# Tuning a minibinder against ribosomal protein bL12

The starting design is a 69-residue minibinder that lays two helices against its target, the large ribosomal subunit protein bL12.

Target sequence: MEGMVKIIEQMSVLELSELVKVLEDRFGVSAAPAVAAVAAAGAPGAGAGAEEEKSVFDVILTDIGPKKINVIKEVRALTSLGLKEAKDLVEAAPKEVKTELPKEEAEKMKKQLEAAGAKVELK

Starting binder: SYKEPMQVALLDVLTRKSNRDVAAIRREAAAGSGMSAAEAARRVRETERAYSDIFDRFFFIIDSLPDNQ

This is the structural model for those sequences.
Amino acid sequence: MEGMVKIIEQMSVLELSELVKVLEDRFGVSAAPAVAAVAAAGAPGAGAGAEEEKSVFDVILTDIGPKKINVIKEVRALTSLGLKEAKDLVEAAPKEVKTELPKEEAEKMKKQLEAAGAKVELK
Amino acid sequence: SYKEPMQVALLDVLTRKSNRDVAAIRREAAAGSGMSAAEAARRVRETERAYSDIFDRFFFIIDSLPDNQ
Repeated sequence: MEGMVKIIEQMSVLELSELVKVLEDRFGVSAAPAVAAVAAAGAPGAGAGAEEEKSVFDVILTDIGPKKINVIKEVRALTSLGLKEAKDLVEAAPKEVKTELPKEEAEKMKKQLEAAGAKVELK
Repeated sequence: SYKEPMQVALLDVLTRKSNRDVAAIRREAAAGSGMSAAEAARRVRETERAYSDIFDRFFFIIDSLPDNQ
């Protein structure tokens, strides 16, 4: 494993693309997007629009942007999810990443996810 | 399972490579290479999408391997 990672680190993006193509052919597989059926968030917009100072916030990943792998890495670090679960969450966007966070933690998480290229809302 | 540690290592290396390649494009644009801001942004997005595609394909390949125990 360590030898393989080192080889990958030294390869160009073009060489990596060719490698994955060869591996897909060798193993008789191809990447197919699995559409995860995410239960519709039953979040009716029951918010009365009253502007109250909230003590806790939900962090919503609204758009993952062009840097999906960076967003997956950040979600995994921020949520302690396993890699598959973090990948599924990111691919299911819009999706709640964390709920009921103190304002400061929610803003920090939002900034970290935005730095990775995602769009995030606090609710 | 051996699959997740392998996929995590792959995520780490591809993220570092993507960030490195993007930084190189931006340095080239800043150095007055004749590359417009729009062209630099386009190349950055293409690079980022390429690494995301590579990760998805590697992830799937590893996930499809038999579970040896």

The binder touches two regions of the target. Binder E4, V8, L11, F55, D56 and F59 meet a lysine-rich surface running from target K68 to K87, which includes the hydrophobic I69 and L83. Binder V13, K17, I54, R57, F58 and I61 lie against the target's N-terminal portion. Every structure and every effect on binding here is a model's plausible estimate, and none has been measured. All mutations are in the binder.

## Trial 1: L11A+F55R

Binder L11 rests on target I69 and K73, and binder F55 on target I69, L83 and K87. What happens when the first shrinks and the second takes a positive charge?

Predicted affinity falls sharply, and the model cannot place the binder reliably. Alanine probably leaves a gap while arginine brings charge into a greasy patch bordered by lysines, though their effects cannot be separated.

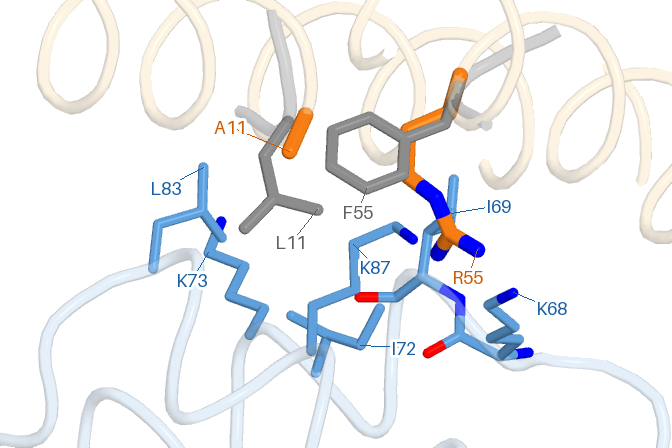
F55R and L11A laid onto the earlier pose, with old side chains gray, new ones orange, and target residues including I69, K73, L83 and K87 blue. The close-ups each come from a single predicted structure, whose polar contacts are dashed; a bond that most other predictions lack is treated as absent in the text.

## Trial 2: E4W

Binder E4 touches target L83 and hydrogen bonds to its backbone. How does a large aromatic side chain fare here?

The mutation is predicted to be deleterious, and the binder's position becomes uncertain. Tryptophan could cover a leucine, but it probably cannot reproduce the glutamate's hydrogen bond.

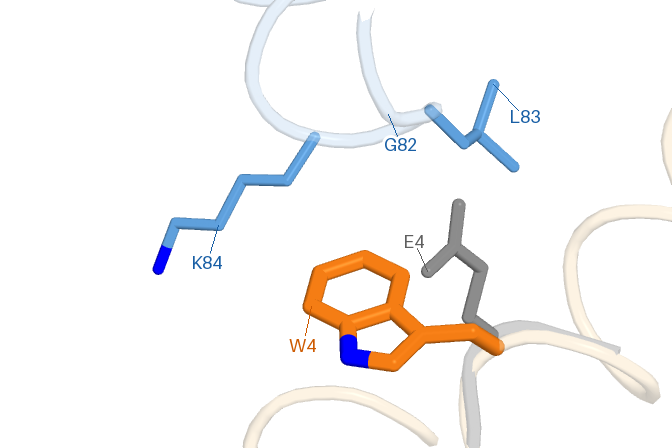
E4W beside target G82, L83 and K84.

## Trial 3: V8I+V13Y

Binder V8 sits against target R76 and L83, and binder V13 against target V5, I8 and E9. What comes of enlarging both valines?

Predicted affinity rises, making this the best design so far. Binder I8 keeps the same partners, while Y13 lies against target I8 and E9 and hydrogen bonds to their backbone. Binder Y51 also reaches target L16, although binder K17 loses its bond to target E9. Fuller packing and the new bonds may both contribute.

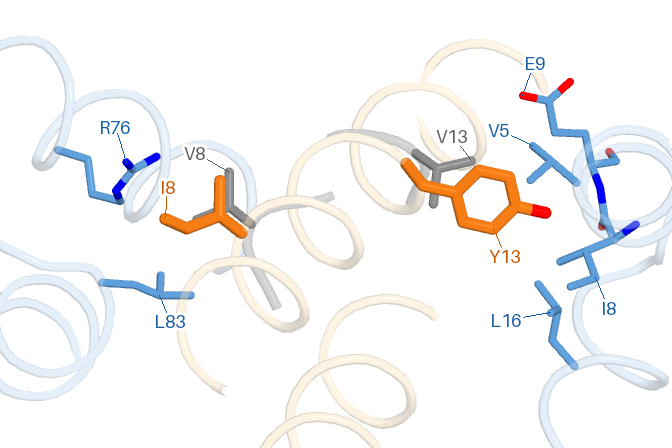
V13Y and V8I with target V5, I8, E9, R76 and L83.

## Trial 4: T15V

Binder T15, in the first helix, touches target K73. Does trading its hydroxyl for a methyl group matter?

Predicted affinity is lower. The binder moves, bringing V15 against target L83 and K84. Binder E4 and I8 turn to target I69, giving up E4's hydrogen bond and I8's hold on target R76 and L83. That rearrangement may cost more than the valine gains.

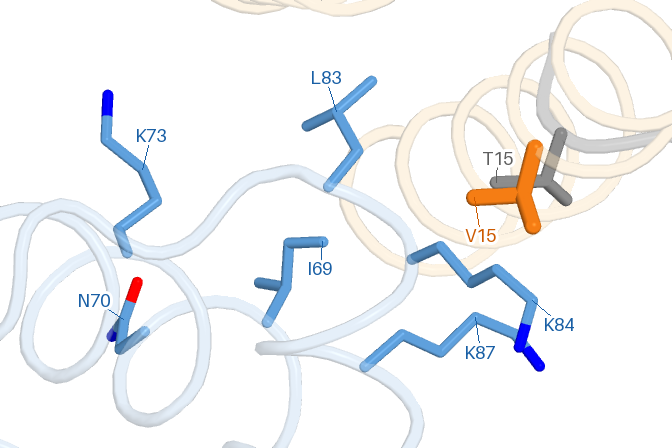
T15V with target I69, K73, L83 and K84.

## Trial 5: Y13W+K17Y+E48Y+F60A

Binder Y13 hydrogen bonds to the backbone of target I8 and E9, and binder K17 to that of target M11. Binder E48 touches target K67, and binder F60 covers target V29 through A31. What does this reshuffling of aromatics do?

It is predicted to be neutral and is not kept. In an altered arrangement, binder W13 meets target L16 and Y48 stays on target K67, while Y17 and A60 find no lasting partners. The lost contacts may be dispensable, or offset by other changes.

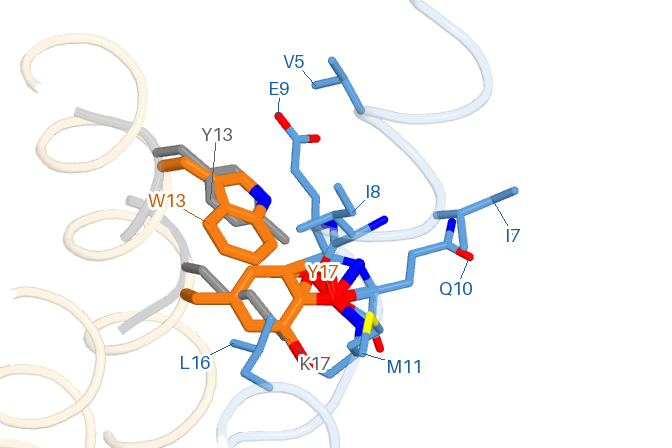
K17Y and Y13W with target I8, E9, M11 and L16.

## Trial 6: Q7V

Binder Q7 only grazes target L83. Is a hydrophobic residue a better neighbor for that leucine?

The mutation is predicted to be damaging. Binder V7 does settle against target L83, and binder D63 gains a salt bridge to target K84. However, binder F59 loses target L83, and binder K17 its bond to target M11. Valine may be displacing a more useful contact, and it also favors helices less than glutamine does.

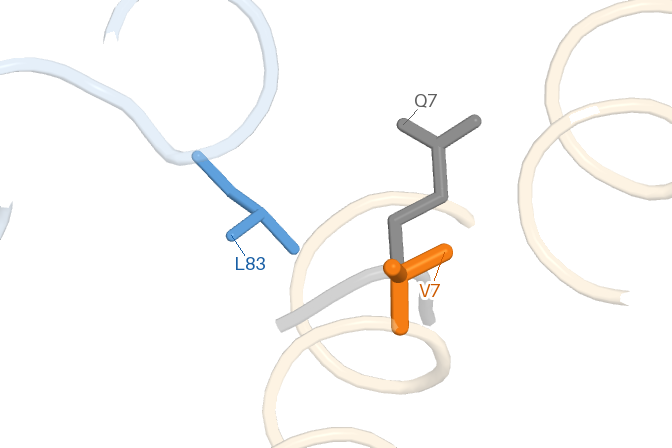
Q7V beside target L83.

## Trial 7: D12G+I54V

Binder D12 now only brushes target K73, and binder I54 rests on target L16. What follows from trimming both?

Predicted affinity falls. Binder G12 has no stable partner, V54 touches target L16 and S17, and binder Y51 leaves target L16. These modest changes explain little, though glycine may loosen the first helix while removing a negative charge near a target lysine.

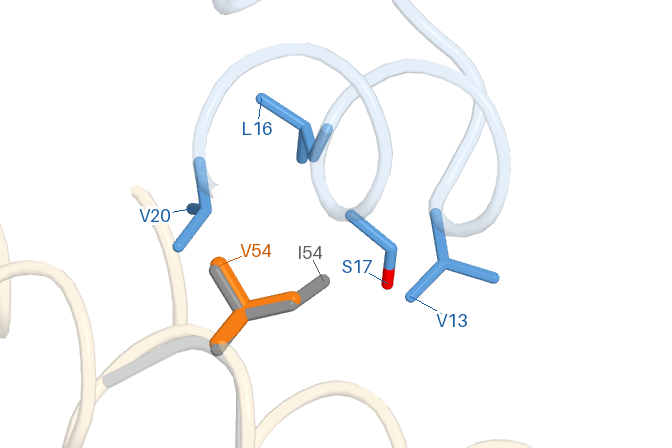
I54V with target V13, L16, S17 and V20.

## Trial 8: S52N

Binder S52, in the second helix, touches target K68 just past a loop. What does a longer polar side chain do there?

It is predicted to be beneficial, and this becomes the best design so far. Binder N52 keeps that contact and hydrogen bonds to the backbone of target P66, K68 and I69, while binder E48 gains target P66. An amide can both donate and accept hydrogen bonds, which likely suits the exposed backbone where this loop enters a helix.

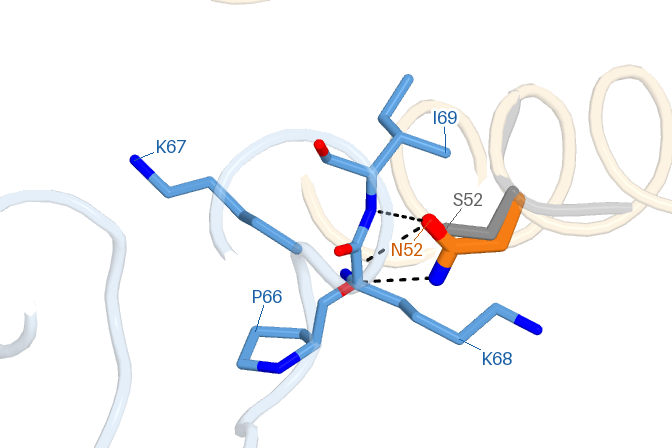
S52N with target P66, K67, K68 and I69.

## Trial 9: F55I

Binder F55 lies against target I69 and K87. Can another hydrophobic residue stand in for it?

Predicted affinity is far lower, and no dependable complex emerges. Hydrophobicity alone seems insufficient: the short, branched isoleucine probably cannot span the surface that the flat ring covers.

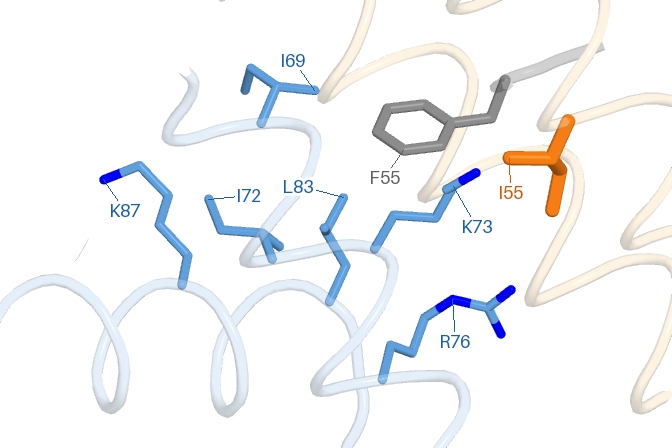
F55I with target I69, I72, L83 and K87.

## Trial 10: T15V

With N52 present, binder T15 touches target I69, N70 and K73. How does valine behave in this setting?

The mutation is predicted to be tolerated, without gain, so it is not kept. Binder V15 holds the same partners, and binder R16 forms a salt bridge with target E9. Unlike in trial 4, the binder stays put, perhaps because N52 steadies it.

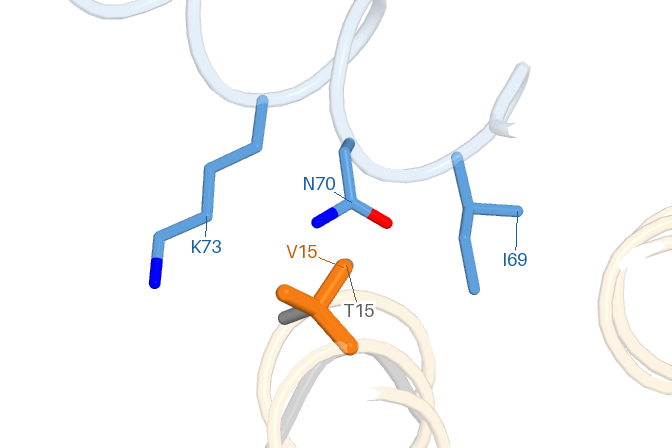
T15V with target I69, N70 and K73.

## Trial 11: F55L+F59L

Binder F55 covers target I69 and K87, and one helical turn away, binder F59 covers target L83, K84 and K87. How do two leucines compare?

The pair is predicted to be severely deleterious, leaving the docking unresolved. The smaller side chains probably cover this patch poorly. Since position 55 is already sensitive, the result cannot establish what F59 contributes.

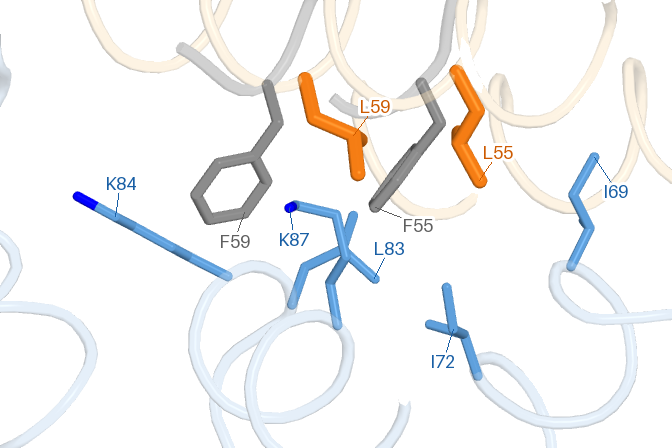
F59L and F55L with target I69, L83, K84 and K87.

## Trial 12: D56K

Binder D56 forms a salt bridge with target K68 but also sits near the like-charged target E91. Which way does reversing its charge tip the balance?

Predicted affinity drops steeply. Binder K56 finds no lasting partner, the binder moves, and its F55 loses target K87. Repulsion from target K68 and K87 likely outweighs any attraction to E91.

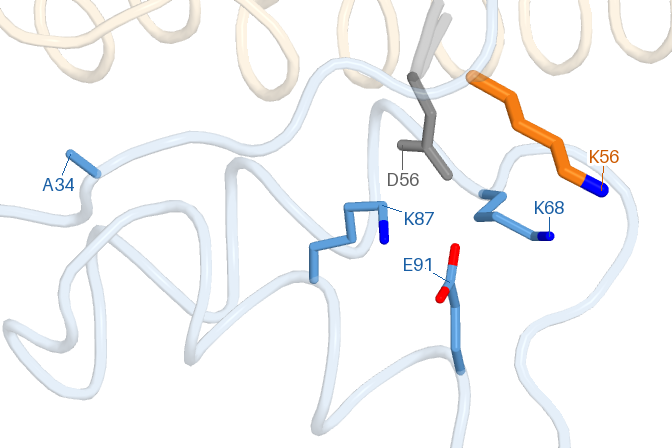
D56K with target K68, K87 and E91.

## Trial 13: L11G+D56L

Binder L11 rests on target I69 and K73, while binder D56 pairs with target K68, close to E91. What if the first loses its side chain and the second its charge?

The combination is predicted to be highly damaging, and the model settles on no clear placement. Leucine cannot form the salt bridge, and glycine removes packing and may weaken the helix. Either could be responsible.

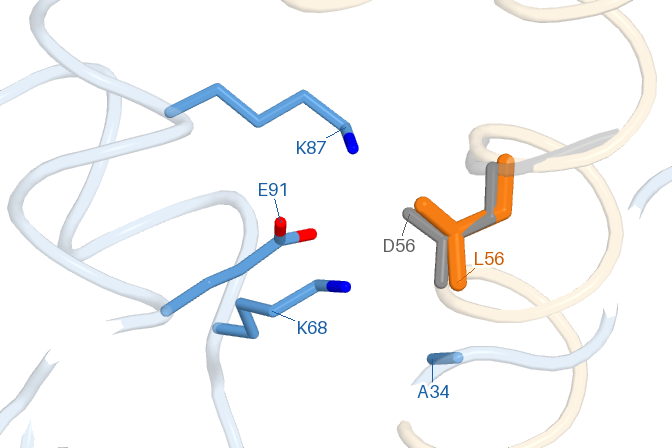
D56L laid onto the earlier pose, with target K68, K87 and E91.

## Trial 14: L14F+I61H

Binder L14 skims target L16 and I69, and binder I61 leans on target L23 and E24. What do rings at these positions change?

Predicted affinity is about the same, so neither is retained. Binder F14 only skims target I69, and H61 disengages. As the binder moves, its F58 loses target L19, but its L11 gains target I72 and its D12 pairs with target K73. The gains and losses may cancel.

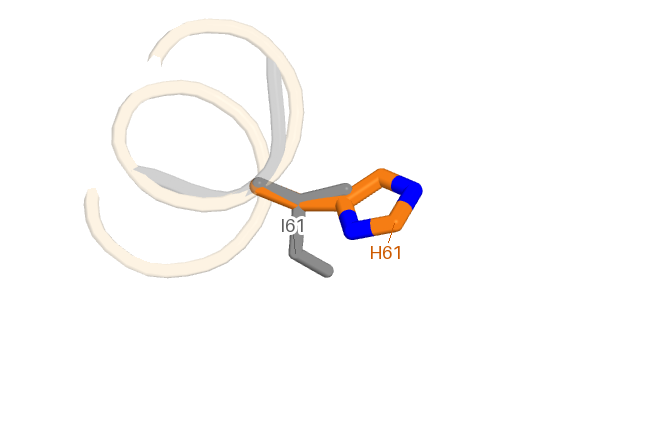
I61H with the old binder laid onto the new pose and no target residue near enough to draw.

## Trial 15: T15V+E48Y+R49Y+R57H

Binder T15 touches target I69, N70 and K73, binder E48 touches target P66 and K67, and binder R49 has no regular partner. Binder R57 meets target V20 and A31 and forms a salt bridge with target E24. What is the net effect of replacing all four?

The set is predicted to be advantageous and becomes the best design so far. The arrangement changes, yet binder V15 and Y48 keep their predecessors' partners. Binder Y49 gains target P66, while H57 loses the salt bridge and merely grazes target M4. Aromatic rings often stack well on proline, a plausible source of the gain, but no mutation can be credited alone.

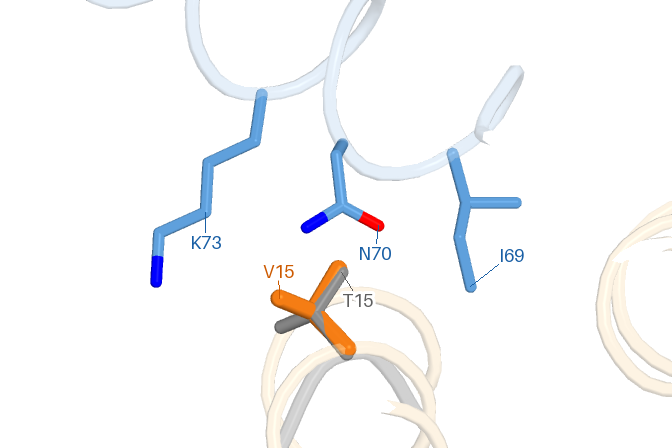
T15V with target I69, N70 and K73, the old binder laid onto the new pose.

## Trial 16: L11Y+L14A+Y48K+D56P

Binder L11 contacts target I69 and K73, and binder L14 brushes target I69. Binder Y48 covers target P66 and K67, and binder D56 now pairs with both target K68 and K87. How does the interface respond to these four substitutions?

Predicted affinity falls a long way, with no trustworthy placement. Proline removes the salt bridges and probably distorts the second helix, lysine faces another lysine, and tyrosine may crowd the leucine's site. Their shares are unknown.

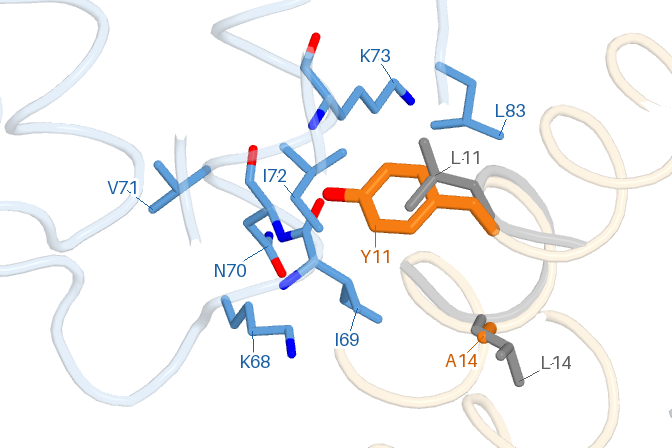
L11Y and L14A laid onto the earlier pose, with target I69, I72 and K73.

## Trial 17: Q7K+Y13V

Binder Q7 skims target L83, and binder Y13 now lies against target L19 and V22. What happens with lysine at one and the original valine at the other?

Predicted affinity is much lower. Binder K7 touches target L83, and V13 returns to target V5, I8 and E9. The complex rearranges, with binder M6 leaving target F27 for M1 and M4, and binder I54 losing target I7. The tyrosine may have supported the previous arrangement, though added charge near a basic surface could also hurt.

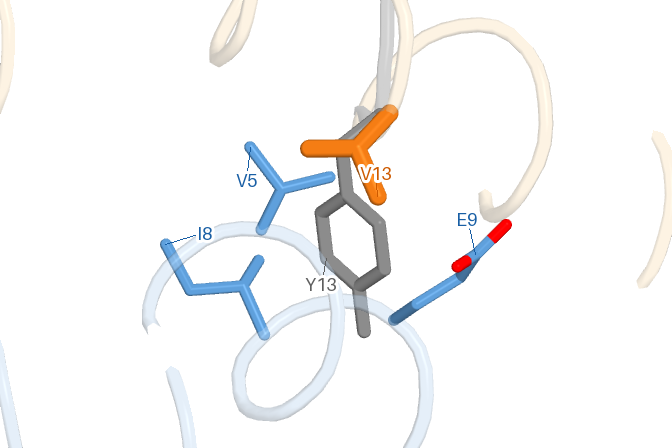
Y13V with target V5, I8 and E9, the old binder laid onto the new pose.

## Trial 18: P5Y+Q7L+L14Y+F55L

Binder P5 has no regular partner, while binder Q7 and L14 lightly touch target L83 and I69, respectively. Binder F55 spans target I69, L83 and K87. What results from three larger side chains and a smaller one?

The mutations are predicted to be strongly deleterious, and the binder docks differently. Binder Y5 remains unengaged, L7 meets target L83, Y14 just reaches target I69, and L55 retains only target I69. Losing the ring is a likely contributor, consistent with the other substitutions at position 55.

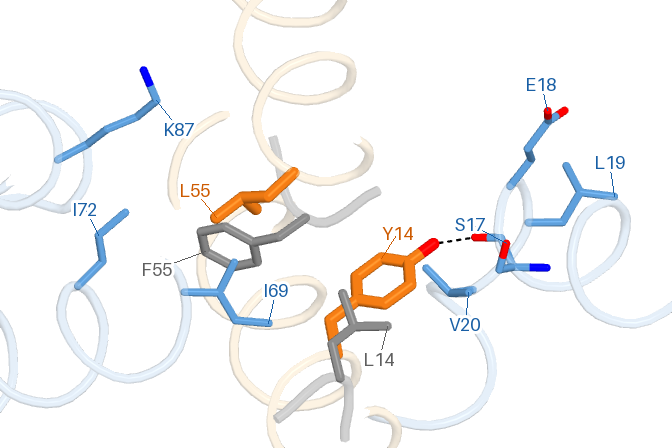
F55L and L14Y with target L19, V20, I69, I72 and K87.

## What this target wants from a binder

The best design overall comes from trial 15 and carries V8I+V13Y+T15V+E48Y+R49Y+S52N+R57H. Its interface is modelled with confidence, and its predicted affinity is far higher than the starting design's.

Final binder: SYKEPMQIALLDYLVRKSNRDVAAIRREAAAGSGMSAAEAARRVRETYYAYNDIFDHFFFIIDSLPDNQ

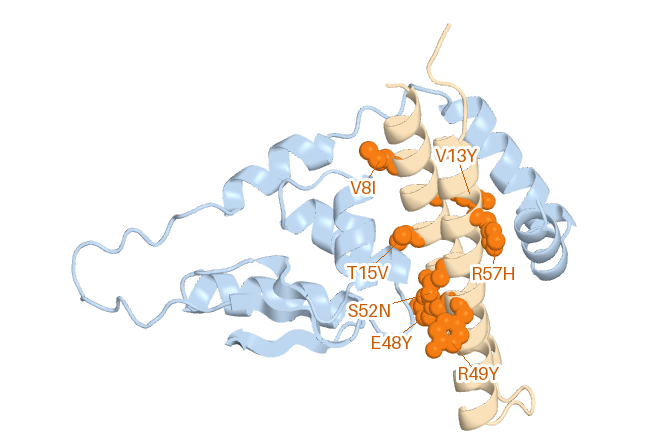
The final complex, with the target pale blue, the binder pale orange and the mutated side chains as orange spheres.

The predictions favor hydrophobic cover over target I69 and L83 and the neighboring lysine side chains. Binder F55 is the clearest case, since every variant lacking it fares far worse. Binder I8, L11 and F59 extend that cover, though they were only changed alongside other positions.

Around this patch, the predictions favor well-placed polar groups on the binder: glutamate at 4 for the backbone of target L83, asparagine at 52 for the backbone around target K68, and aspartate at 56 between target K68 and K87. Binder tyrosines at 48 and 49 against target P66, and at 13 against target L19 and V22, belong to favorable combinations without being tested singly. Contacts with the target's N-terminal portion vary between models and are a less certain guide.

The predictions argue against removing the ring at binder position 55, putting positive charge at 56, or introducing glycine or proline within the contacting helices. They also discourage trading a polar residue for a hydrophobic one, as at binder positions 4 and 7, simply because a target leucine is nearby.